# Reading substitutions in a nanobody against an iron chaperone

The target is an iron chaperone from Actinomyces: MTTPIDDYLAGLGEADREALEQLRSTILVVIPGATERLAYNLPAFRVAGKVLARFAAYKDHLSYFPHSGTVLAGIEPGLLEGLDHASKGTLRFGVDTPLAPELVEALIRAKAREVGLDLAPSTS

The starting nanobody, numbered sequentially along its chain: QVQLVETGGGLVQPGGSLRLSCTASGFLIKYLKMTWYRQAPGKQRELVAVINGKDGSTNYTDSVRGRFTISRDNTKNMVYLQMNSLKPEDTAVYYCNVLRGSSWGQGTQVTVSS

In silico complex, binder last:
């Protein structure tokens, strides 16, 4: 059975689909109980009614949406090095510059803290 | 739902071989770092072998280098650990893991004893 995110990804060019399949897999590993949905026609990952991760493809870039300056402020600066994060609500990246899995995990955990959810601790 | 299931453990004599398998569901292994860990009774879980995301590069802890080989089949979404020249100190429950995730399976017991 296909999910709404499957349908979204199927509509993309191959390079964008591959890059976002990588990001999707990372997200699902960090929040394995997440429900995959579209919110405002964009992929979203929900746990306990809260959206913890969102992403999109655009004509000339890909985006991850932390949707909060508090989330970004809580991220170790080295993980953000070299990324386009001029907006507090958006991290831009490309098919050749994927977000590091460690960064994605940190973003999700910071968002969970912001919305009051406790996620299982990561393995070190 | 993300799930990892380890199989292939058993009892072998020193010098023997086993091949462990890890079946992954709920995500695609081809993009992500997959790791074998082991835990002997009374000890902390320790890293054994890593296969990195898209480039497939591998790394090993010193005590198994040259004896163990991690590999994967992206089509079957499976990771393997070929264990050769087994020693009693390799006795442990073996686990696979993705990235440094908190989701662990039951593991598979490897016992090396005469």
């Amino acid at each position: 059975m296909t999910t709404p995110i499957d349908d979204y990804l199927a509509g993309l060019g191959e390079a964008d689909r591959e890059a976002l399949e990588q990001l999707r897999s990372t997200i699902l590993v960090v929040i394995p109980g997440a429900t995959e949905r579209l919110a405002y026609n964009l992929p979203a990952f929900r746990v306990a009614g809260k959206v913890l991760a969102r992403f999109a493809a655009y004509k000339d870039h890909l985006s991850y949406f932390p949707h909060s300056g508090t989330v970004l402020a809580g991220i170790e600066p080295g993980l953000l090095e070299g990324l386009d994060h001029a907006s507090k609500g958006t991290l831009r990246f490309g098919v050749d510059t994927p977000l590091a899995p460690e960064l994605v995990e940190a973003l999700i955990r910071a968002k969970a803290r912001e919305v009051g959810l406790d996620l299982a601790p990561s393995t070190s | 739902q993300v799930q990892l299931v380890e199989t292939g453990g058993g009892l072998v004599q020193p010098g023997g071989s086993l091949r462990l398998s890890c079946t992954a569901s709920g995500f695609l292994i081809k993009y992500l770092k997959m790791t074998w860990y082991r835990q002997a009774p009374g000890k902390q879980r320790e890293l054994v072998a890593v296969i990195n995301g898209k480039d497939g590069s591998t790394n090993y802890t010193d005590s198994v280098r040259g004896r163990f080989t991690i590999s994967r089949d992206n089509t079957k979404n499976m990771v393997y650990l070929q264990m050769n020249s087994l020693k009693p100190e390799d006795t442990a429950v073996y686990y696979c893991n993705v990235l440094r995730g908190s989701s662990w399976g039951q593991g598979t017991q490897v016992t090396v004893s005469s």

All structures and outcomes here are computed predictions, and none comes from an assay.

## G26R/L28R/L32E

Can G26R/L28R/L32E be regarded as beneficial for engaging the target?

Prediction: No, it is strongly detrimental, and the starting design remains the current lead. In its CDR1, G26 grazes target L28, the binder's L28 backbone hydrogen-bonds to target S25, and L32 packs against target S25 and T26. The mutant has no reliable pose, perhaps because three new charges disturb this close fit.

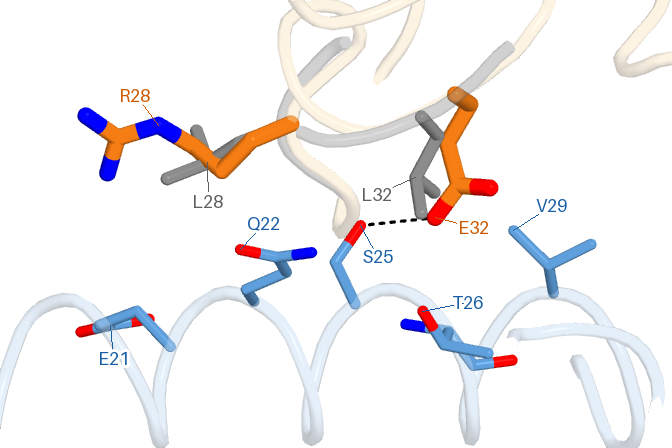
L32E and L28R near target S25, T26 and V29, with old side chains gray, new ones orange and target residues blue. The close-ups each come from a single predicted structure, whose polar contacts are dashed; the text goes by what most predictions agree on, which may be fewer bonds.

## K30N/G101Q

Where does K30N/G101Q land relative to the current lead?

Prediction: Far below it. K30 in CDR1 forms a salt bridge with target E18, which neutral asparagine cannot keep. In CDR3, the G101 backbone hydrogen-bonds to target T123. Either change could explain the uncertain docking.

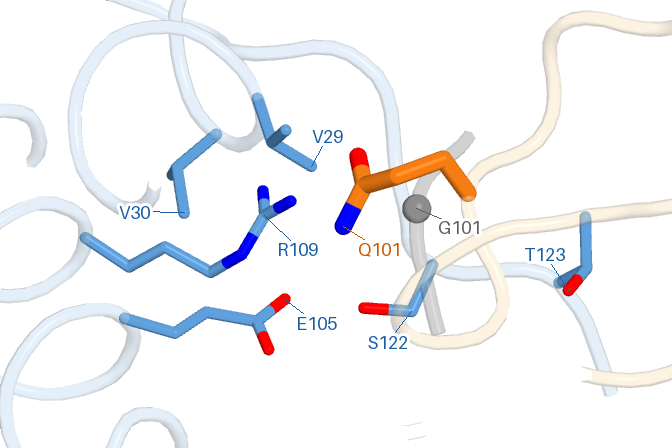
G101Q with target V29, S122 and T123.

## L32S/V98G

A quick check on L32S/V98G: gain, loss or wash?

Prediction: A large loss. L32 rests on target S25 and T26, and V98 in CDR3 on target V29. Both substitutions strip away nonpolar bulk, which may be why no convincing complex emerges.

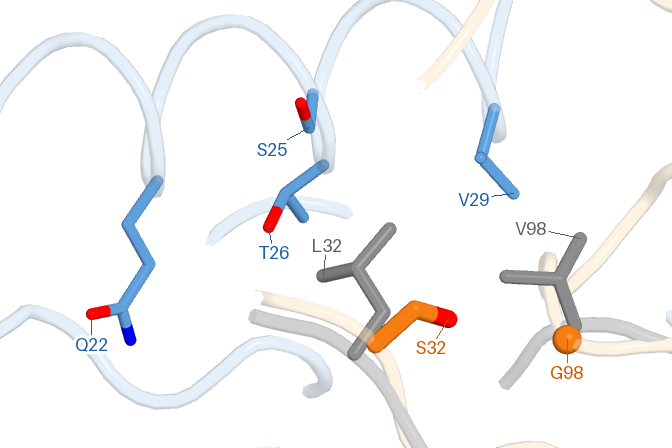
L32S and V98G, overlaid on the earlier pose, near target S25, T26 and V29.

## Y31W/V98I

What is the binding outcome of Y31W/V98I?

Prediction: A large reduction. Y31 in CDR1 lies against target E18, E21 and Q22 and hydrogen-bonds to E18, while V98 meets target V29. Both replacements are bigger, so crowding could account for the unresolved pose.

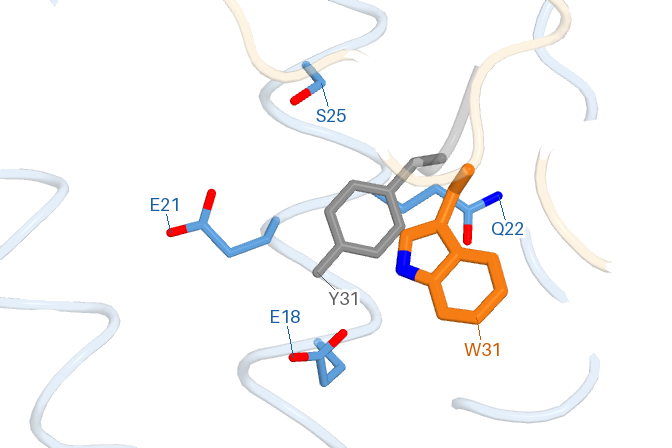
Y31W, overlaid on the earlier pose, beside target E18, E21 and Q22.

## L28I/L32F

How would you characterise the effect of L28I/L32F on binding?

Prediction: Very unfavourable, with no dependable placement. Isoleucine branches beside the backbone that bonds to target S25, and phenylalanine puts a rigid ring where L32 meets target S25 and T26. Staying hydrophobic is apparently not enough.

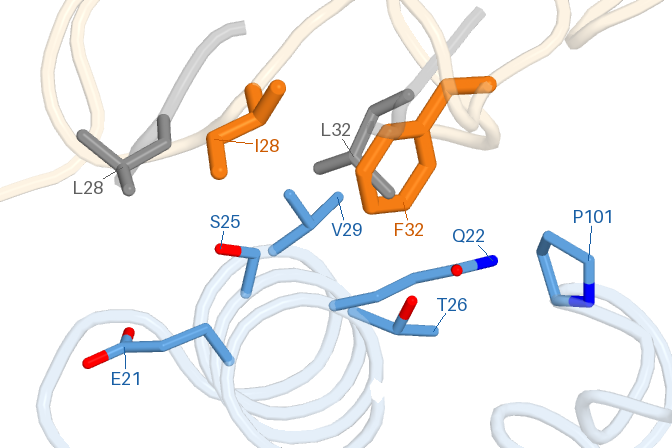
L32F and L28I near target S25, T26 and V29.

## L28T/L32V/L99M

Does L28T/L32V/L99M help the nanobody engage its target?

Prediction: No, it is detrimental, and the docking is uncertain. Shorter, branched residues replace the leucines beside target S25 and T26, and flexible methionine replaces the CDR3 leucine on target P101. Their effects cannot be separated.

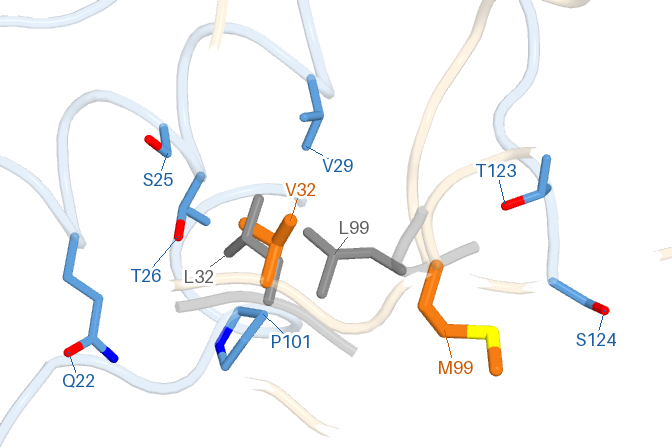
L32V and L99M near target S25, T26 and P101.

## G26K/Y31Q/L99H

Where does G26K/Y31Q/L99H stand against the current lead?

Prediction: Far below it, without a trustworthy pose. Lysine replaces the glycine near target L28, glutamine removes the ring lying on target E18, E21 and Q22, and histidine brings polarity to the contact with target P101. Lost packing is one plausible cause.

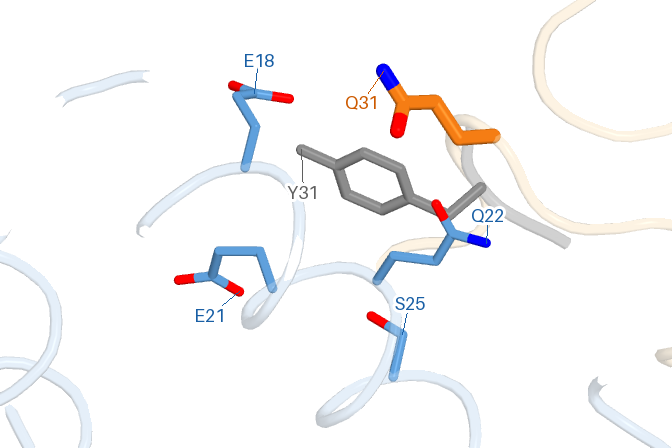
Y31Q, overlaid on the earlier pose, beside target E18, E21 and Q22.

## G26D/L99S

Is G26D/L99S a gain, a loss or a wash?

Prediction: A large loss, with no settled binding mode. Serine offers target P101 less surface than L99 does. G26 hardly contacts the target, but glycine allows backbone angles that other residues resist, so it may shape CDR1.

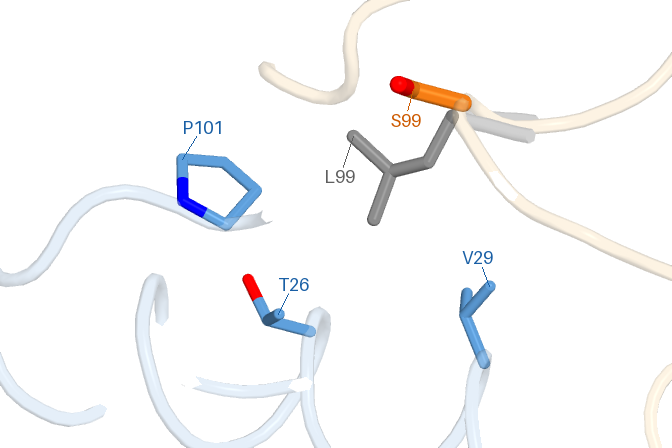
L99S, overlaid on the earlier pose, near target V29 and P101.

## R100G/G101E

What happens to binding with R100G/G101E?

Prediction: A large reduction, and the pose becomes unreliable. R100 in CDR3 forms a salt bridge with target E105 and packs against target T123, to which both R100 and G101 make backbone hydrogen bonds. The mutant removes that side chain and adds an acid, which E105 might repel.

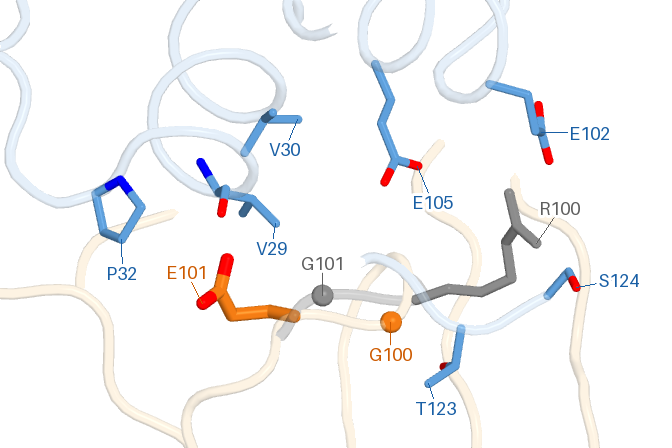
R100G and G101E near target E105, T123 and S124.

## R100Q/G101D

How does R100Q/G101D affect binding?

Prediction: Very unfavourably. Glutamine keeps some of arginine's length but cannot form the salt bridge with target E105, and an acid again replaces the glycine bonded to target T123. With no credible pose, the cause stays open.

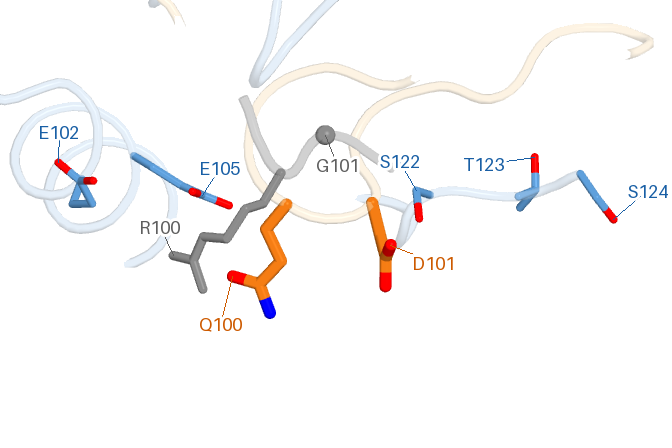
R100Q and G101D near target E102, E105 and T123.

## L28K/Y31F/R100L

Can L28K/Y31F/R100L be regarded as beneficial?

Prediction: Yes, it is beneficial, and becomes the current lead. K28 keeps the backbone bond to target S25 and adds packing on target E21. F31 loses the hydrogen bond to target E18 but still covers E18, E21 and Q22.

L100 gives up arginine's salt bridge and its contacts with target T123. It packs instead on target V30, P101 and E105, with a backbone bond to S124. Nearby, L32 reaches target V29, G101 adds backbone bonds to target S122 and T123, and L99 lets go of target P101. Nonpolar packing seems able to replace the charge pair, though no substitution earns the credit alone.

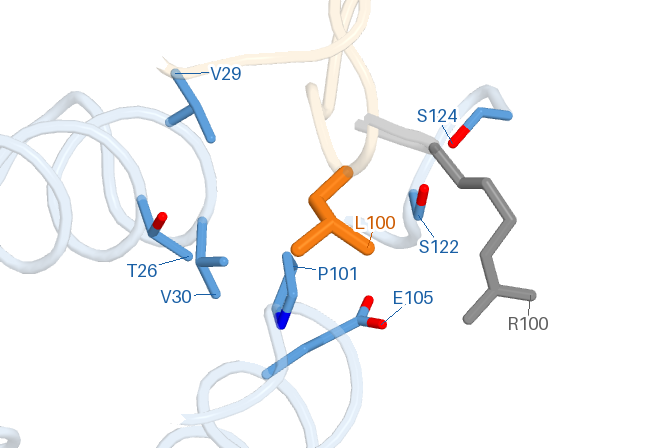
R100L with target V30, P101, E105 and S124.

## L32F/L99G/G101S

Where does L32F/L99G/G101S land relative to the current lead?

Prediction: Far below it, with no clear docking. L32 now fits against target S25, T26 and V29, where a ring may be too bulky. L99 only brushes the target, but changing it and G101 could shift the backbone bonded to target S122 and T123.

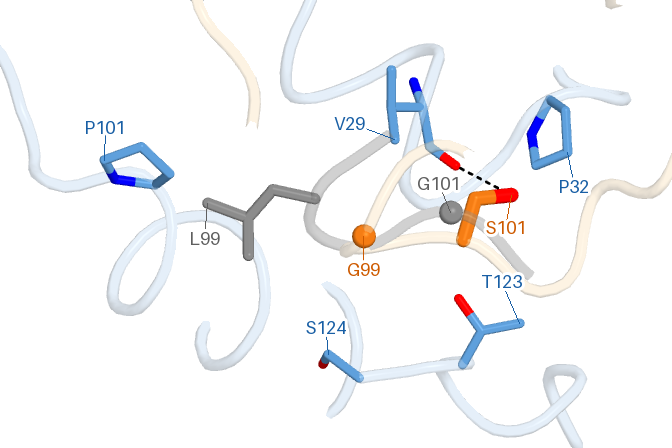
G101S and L99G near target V29, P101 and T123.

## N97G/L100I

And N97G/L100I: gain, loss or wash?

Prediction: A wash, so the current lead stays. Glycine drops the hydrogen bond from N97 in CDR3 to target T123. I100 keeps target P101 but trades V30, E105 and the S124 bond for V29 and E102. This patch may accept more than one aliphatic shape.

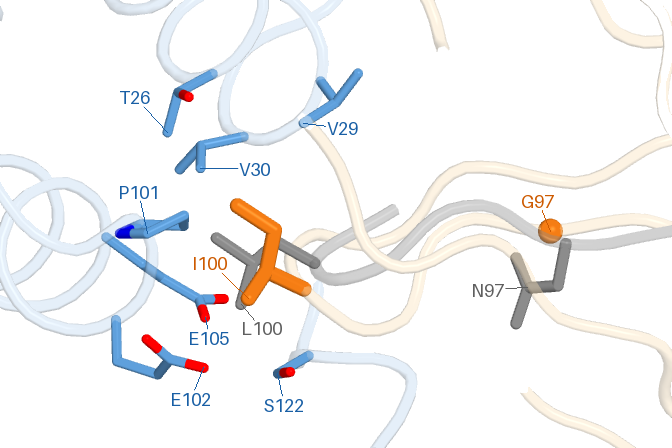
L100I and N97G near target V29, P101 and E102.

## G26L/K30N/S102V

What is the binding outcome of G26L/K30N/S102V?

Prediction: A large reduction, leaving the placement in doubt. The mutant replaces the glycine near target L28 and removes K30's salt bridge to target E18, both features altered in earlier losses. Valine also enlarges S102 in CDR3, which skims the target's C-terminal tail.

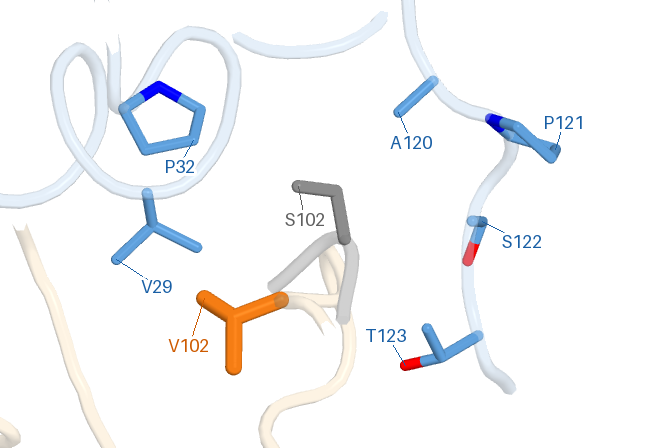
S102V near target P32, A120, P121 and S122.

## G26T/K54L

How would you characterise G26T/K54L?

Prediction: Very unfavourable, with no firm pose. In the current lead, K54 in CDR2 also forms a salt bridge with target E18, which leucine cannot do. Threonine at 26, near target L28, may separately strain CDR1.

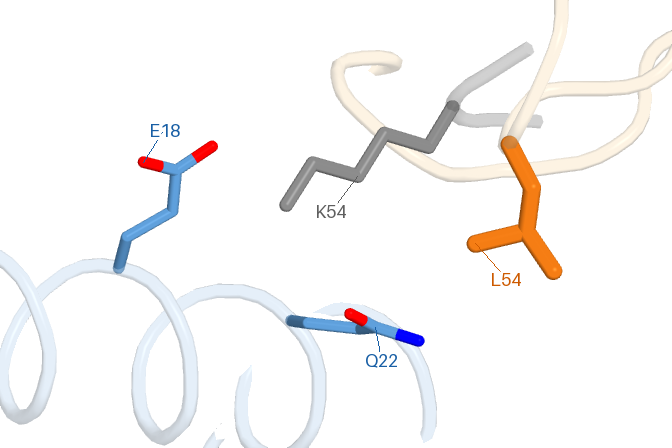
K54L, overlaid on the earlier pose, near target E18 and Q22.

## N52D/G101Y

Is N52D/G101Y beneficial for engaging the target?

Prediction: Yes, and it becomes the current lead. Y101 lays its ring on target V29 and P32 and retains the backbone bonds to target T123. The bonds to target S122 and S124 go, as does L32's contact with target V29. The ring plausibly covers nonpolar surface that glycine leaves bare. Position 52 in CDR2 makes no lasting contact either way, but an indirect contribution is possible.

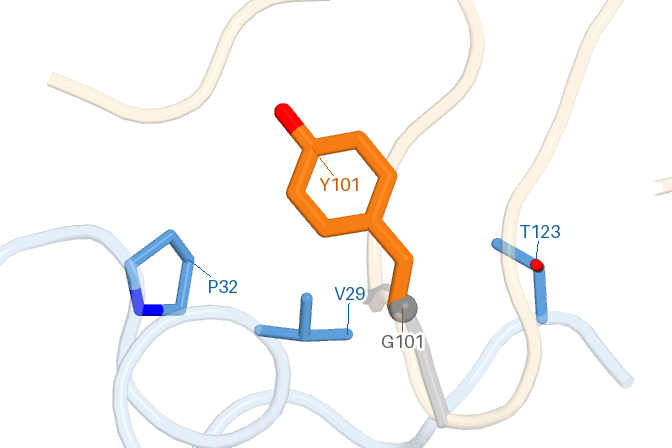
G101Y with target V29, P32 and T123.

## F27Y/K28R/L99M

Where does F27Y/K28R/L99M fall relative to the current lead?

Prediction: Far below it, with uncertain docking despite the conservative chemistry. Tyrosine adds a hydroxyl where F27 in CDR1 presses on target S25 and V29, and arginine broadens the side chain on target E21. L99 makes only glancing contact. Any of these changes could be responsible.

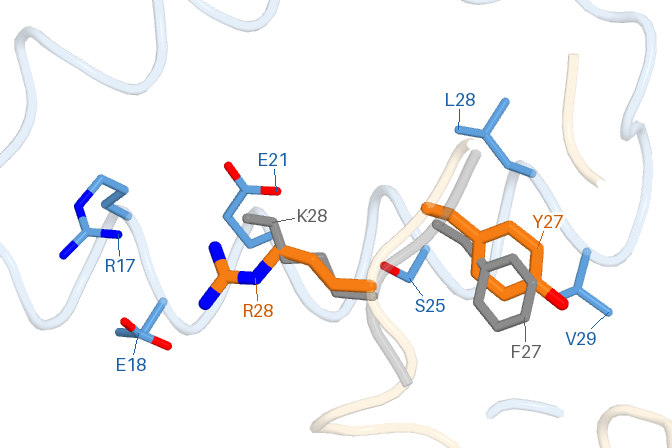
K28R and F27Y near target E21, S25 and V29.

## I29V/L99T

A quick check on I29V/L99T: gain, loss or wash?

Prediction: A gain, and it is carried forward as the current lead. Binder position 29 in CDR1 has no stable target contact before or after, and T99, like L99, only grazes target V29. L32 regains target V29, while Y101 loses it and K28 loses target E21. These contacts do not explain the improvement.

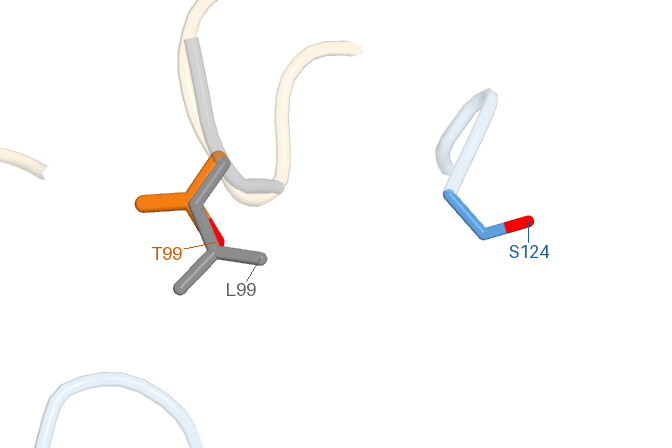
L99T with target S124.

## L100V/Y101K

What does L100V/Y101K do to binding?

Prediction: A large reduction, so the current lead stays. V100 keeps target V30, P101 and E105 and adds V29 and a backbone bond to S124, while T99 reaches target P101. K101 retains the backbone bonds to target T123 but packs on target V29 in place of P32. Losing the ring on P32 may matter, although valine could share the blame. Extra contacts need not mean a better design.

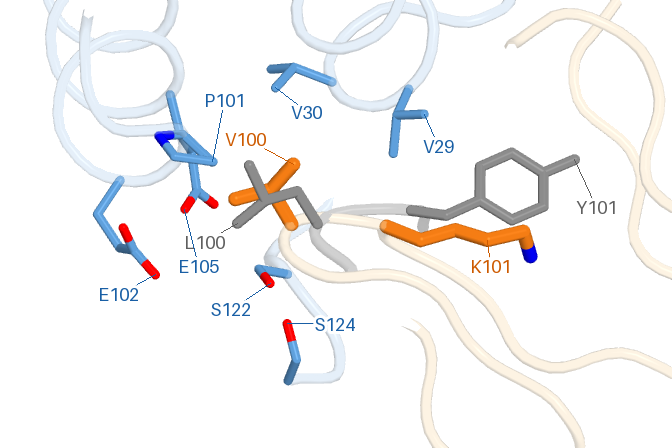
L100V and Y101K near target V29, V30, P101 and E105.

## What the target wants

The best design carries L28K/I29V/Y31F/N52D/L99T/R100L/G101Y. It has a confidently modelled interface and is predicted to bind far better than the start.

Its sequence: QVQLVETGGGLVQPGGSLRLSCTASGFKVKFLKMTWYRQAPGKQRELVAVIDGKDGSTNYTDSVRGRFTISRDNTKNMVYLQMNSLKPEDTAVYYCNVTLYSSWGQGTQVTVSS

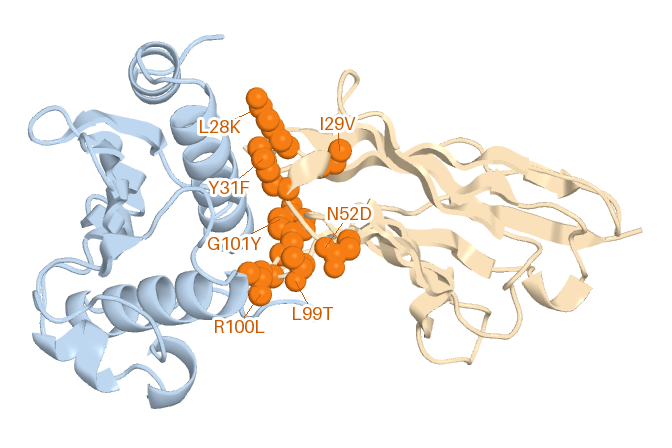
The final complex, with the target pale blue, the binder pale orange and side chains that differ from the start as orange spheres.

Along the target helix from E18 to V30, the predictions favor closely fitted nonpolar side chains: F27, L32 and V98 around target V29, and F31 across target E18, E21 and Q22. They also favor a positive K30 opposite target E18, with the K28 backbone bonded to target S25.

In CDR3, they favor an aliphatic residue at 100, such as leucine, against target V30, P101 and E105, and tyrosine at 101 against target P32, its backbone bonded to target T123. Framework V2 on target L28 and P32, and W104 on target T123, add packing that no mutant tests.

The predictions argue against replacing G26 or L32, removing the lysines facing target E18, or putting an acid at binder position 101. Every mutant changes several residues, so these preferences are inferences from combinations.